Q: How does a binder grip a surface where acidic side chains, which are costly to strip of water, sit beside nonpolar ones? That is the problem at this site on a bacterial DUF3764 domain-containing protein.

The target sequence is: MHCMSVTSVIKVKINVPFSQWAKDFDSELAAERHFEFGIKPLFRGVSTTDPSEIMIIHQHPEGAAGQFMGKYGEWIASHGVLLETAEVSEWSA

The starting binder, a nanobody numbered sequentially along its chain, is: QVQLQESGGGLVQPGSSLRLSCAASGFTSGIKSSHWVRQAPGKGPEWVSSIMKPWGYTNYATSVKGRFSISRDNPSKTLYLQMNSLRPEDSAVYYCAAKTRSLQDRTLSAFDYRGQGTQVTVSS

Predicted structure:
Amino acid sequence: MHCMSVTSVIKVKINVPFSQWAKDFDSELAAERHFEFGIKPLFRGVSTTDPSEIMIIHQHPEGAAGQFMGKYGEWIASHGVLLETAEVSEWSA
Amino acid sequence: QVQLQESGGGLVQPGSSLRLSCAASGFTSGIKSSHWVRQAPGKGPEWVSSIMKPWGYTNYATSVKGRFSISRDNPSKTLYLQMNSLRPEDSAVYYCAAKTRSLQDRTLSAFDYRGQGTQVTVSS
Repeated sequence: MHCMSVTSVIKVKINVPFSQWAKDFDSELAAERHFEFGIKPLFRGVSTTDPSEIMIIHQHPEGAAGQFMGKYGEWIASHGVLLETAEVSEWSA
Repeated sequence: QVQLQESGGGLVQPGSSLRLSCAASGFTSGIKSSHWVRQAPGKGPEWVSSIMKPWGYTNYATSVKGRFSISRDNPSKTLYLQMNSLRPEDSAVYYCAAKTRSLQDRTLSAFDYRGQGTQVTVSS
């Protein structure tokens, strides 16, 4: 069965410095947890005009981002991510 | 225009459970998050819980975490709050509320829609 792959574009605010958040995002634990759900990180960056706004781009099977957030949302929030500010769009090719 | 209507409140004893419902009507497609907010007599509003449209992520005030559960039935456009192990300090008018913007702000000005409220009274 073919599993539809999608790309998620996420803009969200953080309440810690970008370098601190990025260290957690780039960690081996984060990579393991992304891999658990088939999530491939393609981009992570910070706004050039608002140092509290980040953008994350992931590629993953359809539905995987929601499952990841259901299991690890509190962990993500513990790294300073203000999840109520998230704006998410999904794209297919 | 979204309209919200709460129901399910009542008078109960400590330790009891209640389930609140909030029926939504109108153009709900623009809602980004749904919330429960409560207000006791003589006090300011207190945010209780939220469920975000992306992923269904839920969050709770520390005073209710582990006792209350928020959920949403998308086909019926109904938001729920399951309240277990009720305490006298949970007594309040409970409002459902909705935001059309992705904001951290939990003050009343951040909510684009709010219902009329349902009274919950927990008395010994």

A: It has to cover the nonpolar groups while leaving the charges wet or paired. All structures and outcomes here come from computation, not experiment. Each candidate makes replacements in the incumbent, the best binder so far, and is compared with it.

Q: I'm thinking about S50R in CDR2, where serine hydrogen-bonds to target E84. Worth it?

A: Probably not; binding is predicted to fall. No reliable bound arrangement emerges. Arginine complements the charge but may be too long for the space.

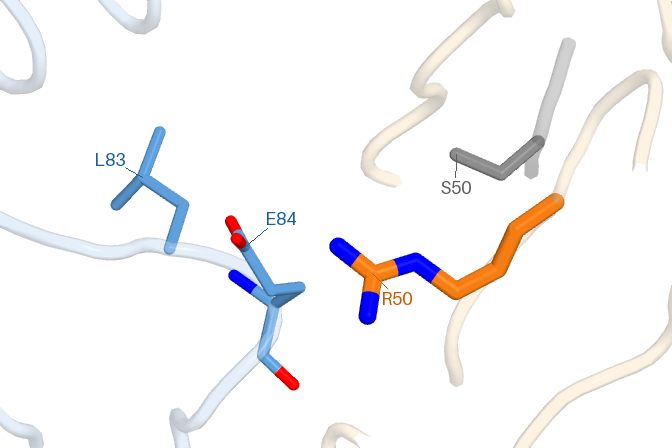
S50R is shown by target L83 and E84, with the old side chain gray, the new one orange and target residues blue. Only one of the repeated predictions is pictured each time, with dashes for its possible hydrogen bonds; the description keeps to bonds found in a majority of the models.

Q: In CDR2, M52 rests on target L83 and E84, and W55 on target A65, G66, M69 and V88. Does M52F/W55F lose affinity?

A: Yes, predicted affinity is lost, and the binder's placement is uncertain. Phenylalanine is stiffer than methionine and smaller than tryptophan; either could spoil the fit.

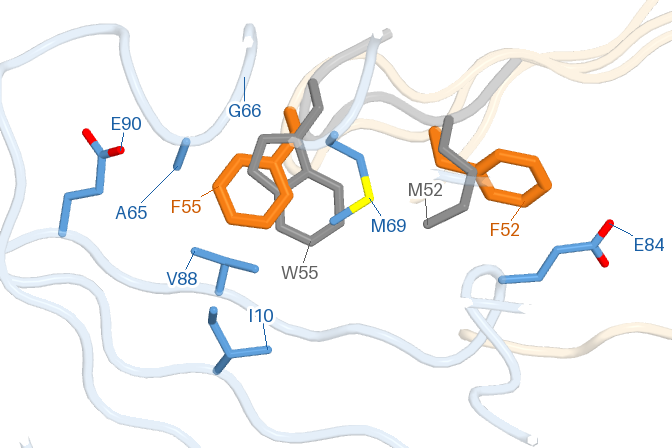
M52F/W55F is shown with target A65, G66, M69, E84 and V88.

Q: S102 in CDR3 lies against target T85. If S102N were made, would binding suffer?

A: Yes, it is expected to. There is no dependable geometry to explain why, though room for the larger amide may be lacking.

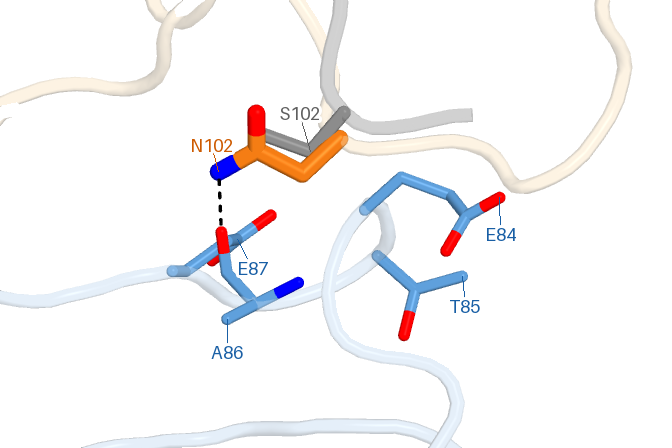
S102N is shown with target E84, T85, A86 and E87.

Q: Binder W55 covers that patch around target M69, and R106 in CDR3 forms a salt bridge with target E84. Tell me whether W55Y/R106K gains or loses affinity.

A: It loses predicted affinity, with no clear binding mode. Keeping an aromatic ring and a positive charge is apparently not enough, although neither replacement can be singled out.

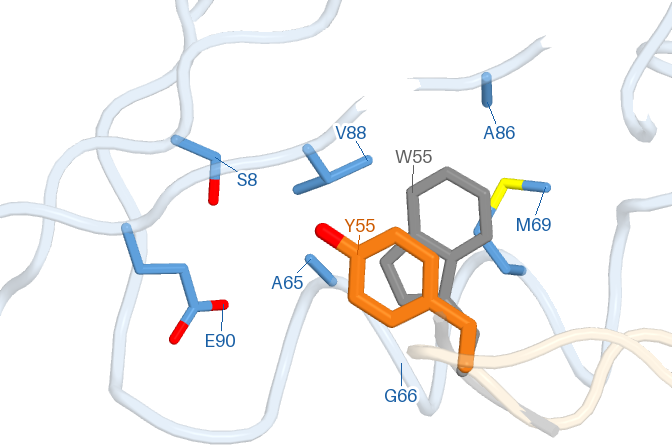
W55Y is shown with target A65, G66, M69 and V88.

Q: L103 in CDR3 only grazes target E84, the partner of binder R106. Is L103Y/R106K worth making?

A: Probably not; weaker binding is predicted, and the complex is poorly defined. R106K is shared with the previous candidate, but tyrosine's bulk could equally be responsible.

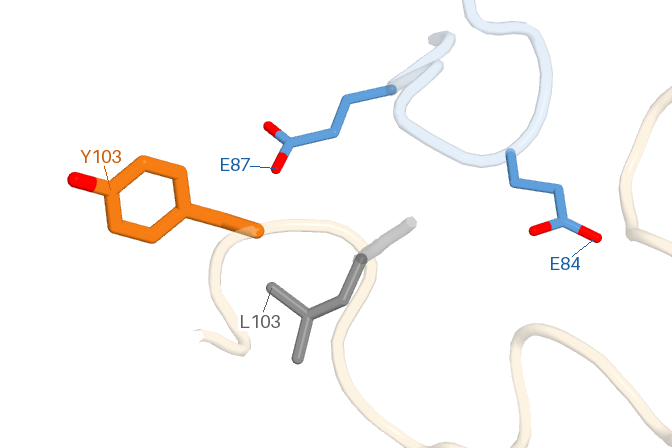
L103Y is laid onto the incumbent's pose near target E84 and E87.

Q: Does L103V, shortening that same leucine beside target E84, lose affinity?

A: No, it gains predicted affinity and becomes the incumbent. Valine merely brushes target E84 and T85, so contacts explain little. A compact, branched residue may suit the loop's shape.

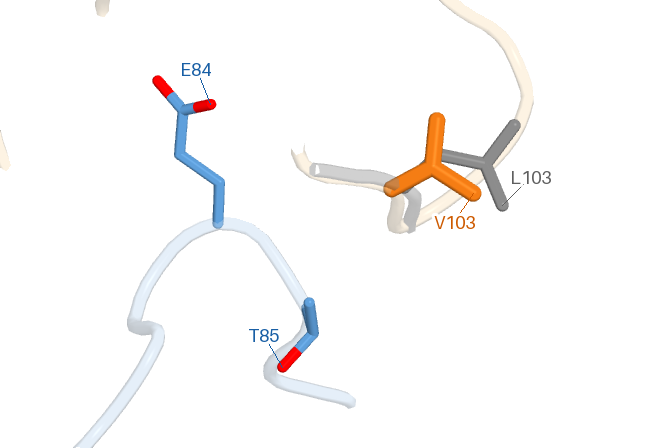
L103V is shown with target E84 and T85.

Q: If S50D replaced the serine that hydrogen-bonds to target E84, would binding suffer?

A: Yes, severely, by the prediction. No trustworthy complex results, and repulsion between neighboring carboxylates is a likely cause. Since arginine also loses, this position seems to prefer something small and neutral.

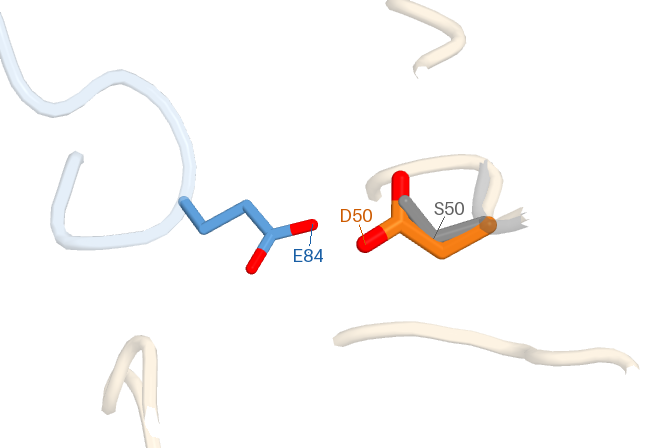
S50D is laid onto the incumbent's pose beside target E84.

Q: Y57 in CDR2 leans on target G73 and L83. Tell me whether Y57N gains or loses affinity.

A: It loses affinity in the model. Asparagine meets target M69 instead, binder W55 gains a hydrogen bond to target E90, and binder V103 bonds backbone to backbone with target E84. These apparently cannot make up for the ring's packing.

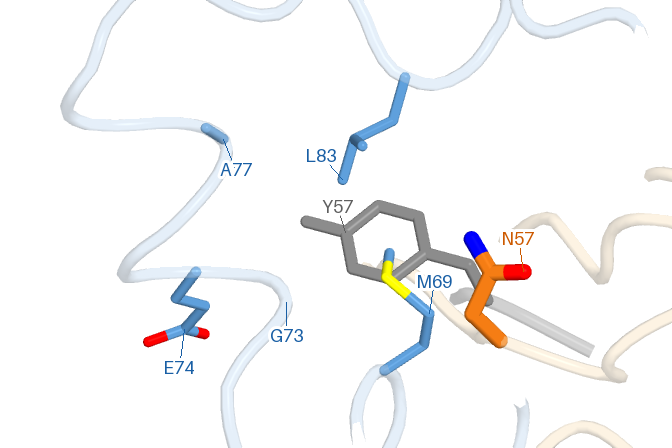
Y57N is shown with target M69, G73 and L83.

Q: I'm considering Q104A in CDR3, where glutamine contacts target L82. Worth it?

A: Probably, yes. A gain in binding is predicted, and Q104A joins L103V in the incumbent. Alanine only skims target E84 and T85, and binder S50 loses its hydrogen bond to target E84, so the contacts don't explain the gain. Perhaps it helps to have no long, flexible side chain to immobilize.

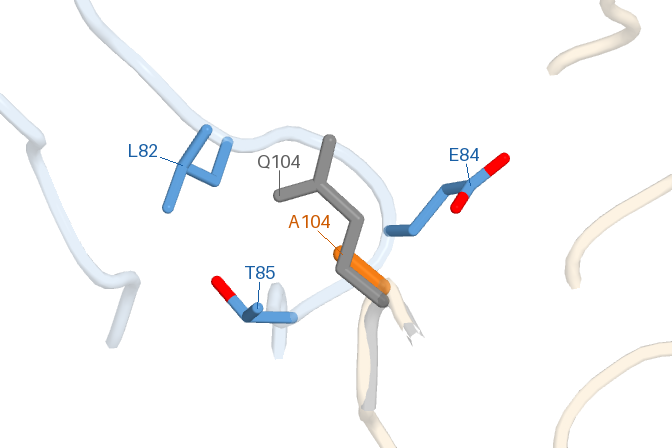
Q104A is shown with target L82, E84 and T85.

Q: P54 in CDR2 touches target V88, while binder S102 now sits against target T85 and E87. Does P54A/S102G lose affinity?

A: Yes, a loss is predicted. Alanine contacts target A86 and V88, glycine's backbone hydrogen-bonds to target E87, and binder K32 meets that glutamate too, but binder M52 leaves target L83. Both replacements add backbone freedom, which may make the loops costlier to order.

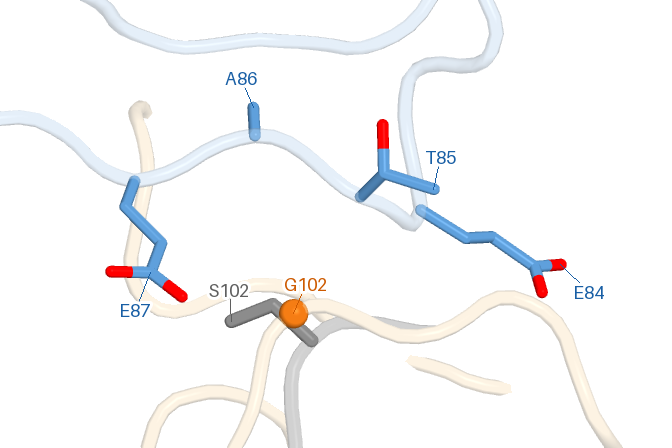
S102G is shown with target E84, T85, A86 and E87.

Q: If R106L replaced the arginine paired with target E84, would binding suffer?

A: Yes, predicted binding drops sharply, and the binder finds no convincing position. Leucine cannot form a salt bridge, so this lone replacement suggests that the charge pair is an anchor.

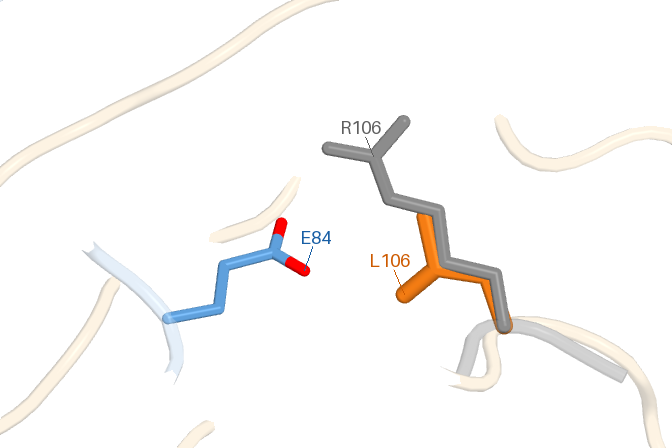
R106L is laid onto the incumbent's pose beside target E84.

Q: Binder M52 lies on target L83 and E84, and binder V103 brushes target E84 and T85. Tell me whether M52L/V103S gains or loses affinity.

A: It gains predicted affinity, and both replacements enter the incumbent. Leucine keeps methionine's partners, serine bonds backbone to backbone with target E84, and binder S50 recovers its hydrogen bond to that residue. Leucine may offer similar packing with less flexibility, but the credit cannot be divided.

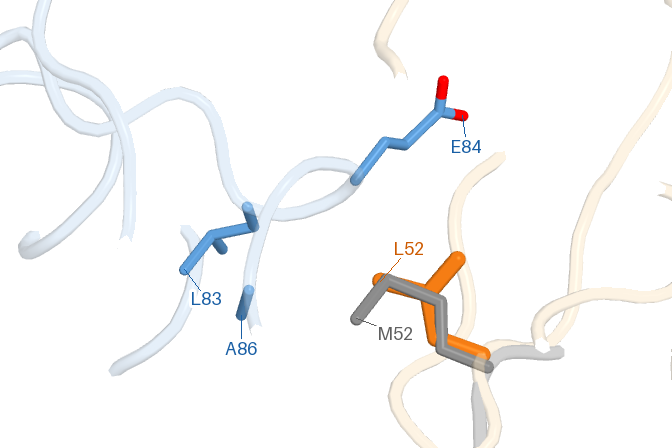
M52L is shown with target L83, E84 and A86.

Q: Binder P54 now contacts target A86 and V88, and binder S103 has that backbone bond to target E84. Is P54Y/S103V worth it?

A: Probably, yes. Tighter binding is predicted, making this the incumbent. Tyrosine spreads over target A86, E87 and V88 and hydrogen-bonds to E87, while the restored valine keeps the backbone bond, which evidently doesn't require serine.

Binder K32 also gains a salt bridge to target E87, binder W55 reaches target L83, and binder S102 hydrogen-bonds to the backbone of target A86. A ring with a hydroxyl plausibly suits this partly nonpolar, partly acidic stretch, though its effect is not isolated.

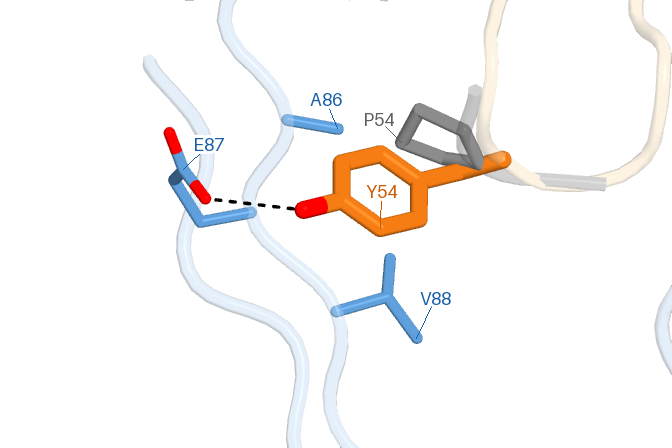
P54Y is shown with target A86, E87 and V88.

Q: Binder S102 sits against target T85 and E87, hydrogen-bonding to E87 and the A86 backbone, while binder R106 pairs with target E84. Does S102D/R106E lose affinity?

A: Yes, a large loss is predicted, with no credible docked structure. Both replacements put negative charge near target glutamates, so repulsion probably compounds the loss of the salt bridge.

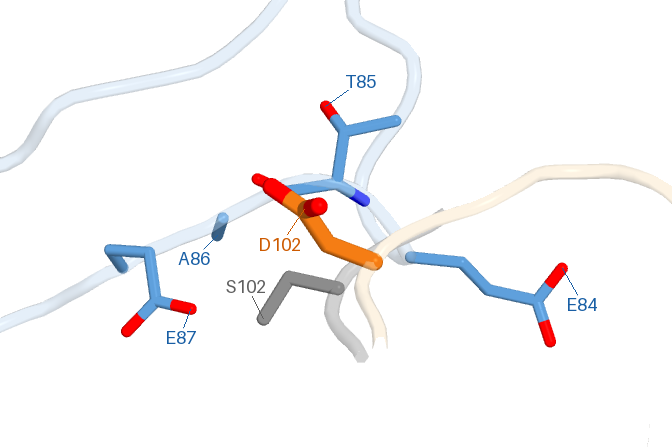
S102D is laid onto the incumbent's pose near target E84, T85, A86 and E87.

Q: Binder L52 contacts target L83 and E84, and binder Y57 contacts target G73 and L83. If L52Y/Y57T were made, would binding suffer?

A: Yes, modelled binding suffers greatly. The new tyrosine retains only target E84, and threonine scarcely reaches target M69 and L83. Binder A104 settles against target E84, but binder W55 loses target L83 and binder V103 loses its backbone bond. Together, the replacements seem to undo the nonpolar packing around target L83.

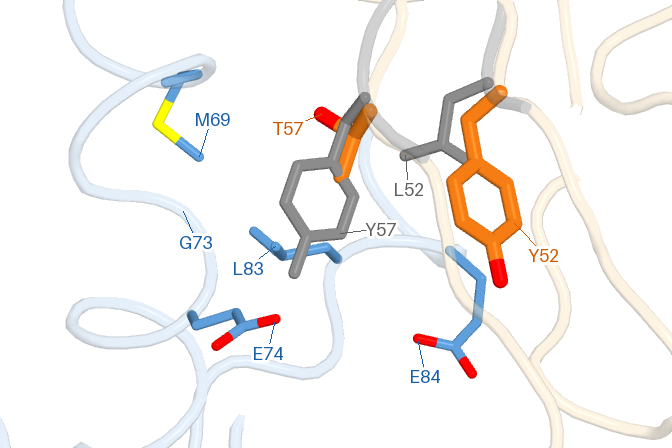
L52Y/Y57T is shown with target M69, G73, L83 and E84.

Q: Take binder Y57 again, on target G73 and L83, with binder S102, bonded to target A86 and E87. Tell me whether Y57R/S102K gains or loses affinity.

A: It is predicted to lose a great deal, and its contacts cannot be assigned reliably. Positive charge alone seems insufficient on this acidic surface when it costs an aromatic ring and a small hydrogen-bonding residue.

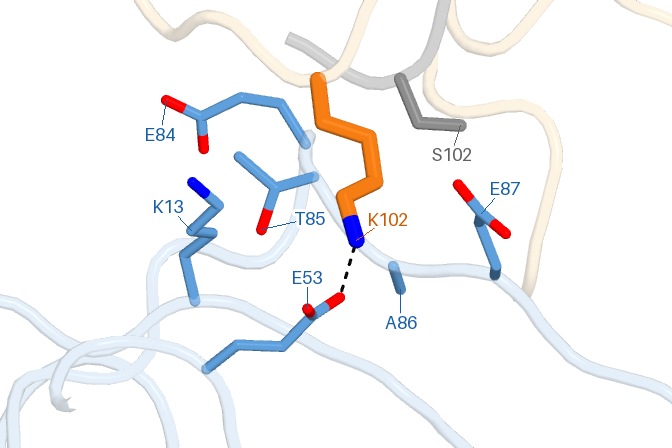
S102K is shown with target E84, T85, A86 and E87.

Q: I'm thinking about K32Y in CDR1, where lysine forms a salt bridge with target E87. Worth it?

A: Probably not; binding is expected to weaken. Tyrosine lies against target E84 and A86 and hydrogen-bonds to their backbones. However, the salt bridge goes, binder L52 leaves target L83, and binder S102 and V103 lose their bonds to the target backbone. The ring seems to gain its contacts at its neighbors' expense.

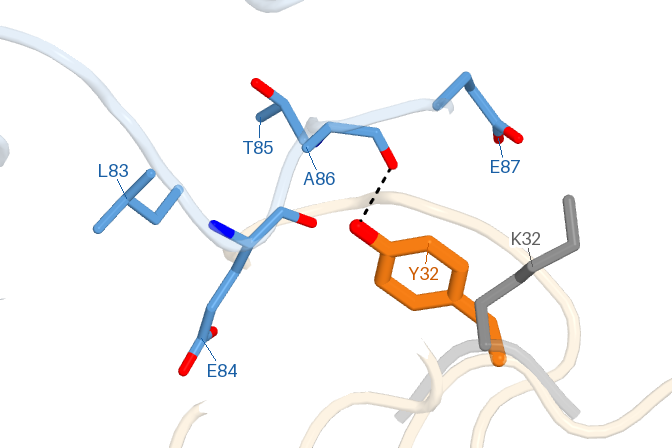
K32Y is shown with target L83, E84, A86 and E87.

Q: In CDR3, K99 makes only slight contact with target E84, and V103 shares a backbone bond with it. Does K99N/V103Y lose affinity?

A: Yes, computed affinity falls steeply, leaving no well-defined complex. Removing a positive charge near the glutamate could hurt, as could crowding the loop. Both candidates with tyrosine at binder position 103 lose, but each carries another replacement.

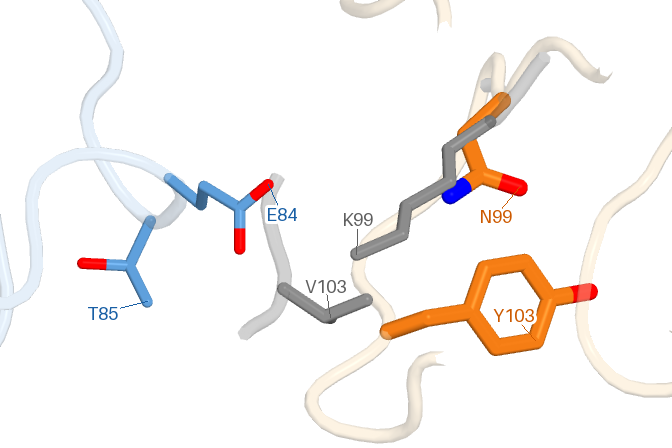
K99N/V103Y is laid onto the incumbent's pose near target E84 and T85.

Q: Where does that leave the binder?

A: The best overall carries M52L/P54Y/L103V/Q104A. It is predicted to bind far better than the start, with a confidently modelled interface.

Its sequence is: QVQLQESGGGLVQPGSSLRLSCAASGFTSGIKSSHWVRQAPGKGPEWVSSILKYWGYTNYATSVKGRFSISRDNPSKTLYLQMNSLRPEDSAVYYCAAKTRSVADRTLSAFDYRGQGTQVTVSS

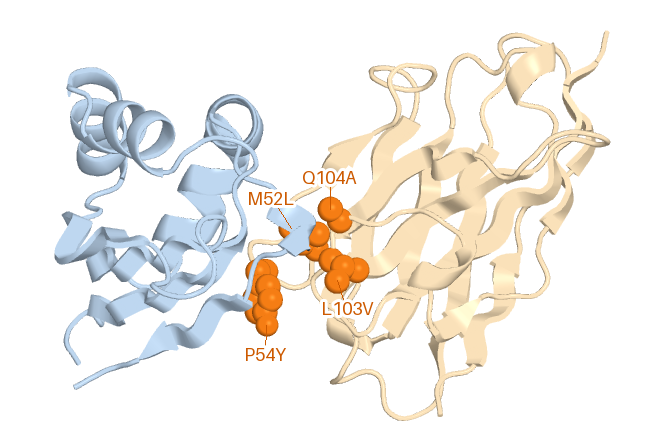
The whole final complex is shown with the target pale blue, the binder pale orange and the side chains of M52L/P54Y/L103V/Q104A as orange spheres.

Q: What does this target want from a binder?

A: The predictions favor well-placed partners for its glutamates. Target E84 takes a salt bridge from binder R106, a hydrogen bond from binder S50 and a backbone bond from binder V103. Target E87 takes a salt bridge from binder K32 and hydrogen bonds from binder Y54 and S102. Framework K65 on the binder pairs with target E74, though no candidate tests it.

They also favor nonpolar cover, with binder L52, W55 and Y57 gathered around target L83, and binder Y54 over target A86 and V88. The broad tryptophan ring additionally spans target I10, A65, G66, M69, A86 and V88. In CDR3, compact side chains are preferred at positions 102 to 104.

The predictions argue against acids facing the glutamates, giving up the binder's salt bridges at 32 or 106, and putting charge or bulk at 50 or 102. They also disfavor removing the ring at binder position 57 and, on the weaker evidence of paired replacements, shrinking the ring at 55 or adding one at 52 or 103.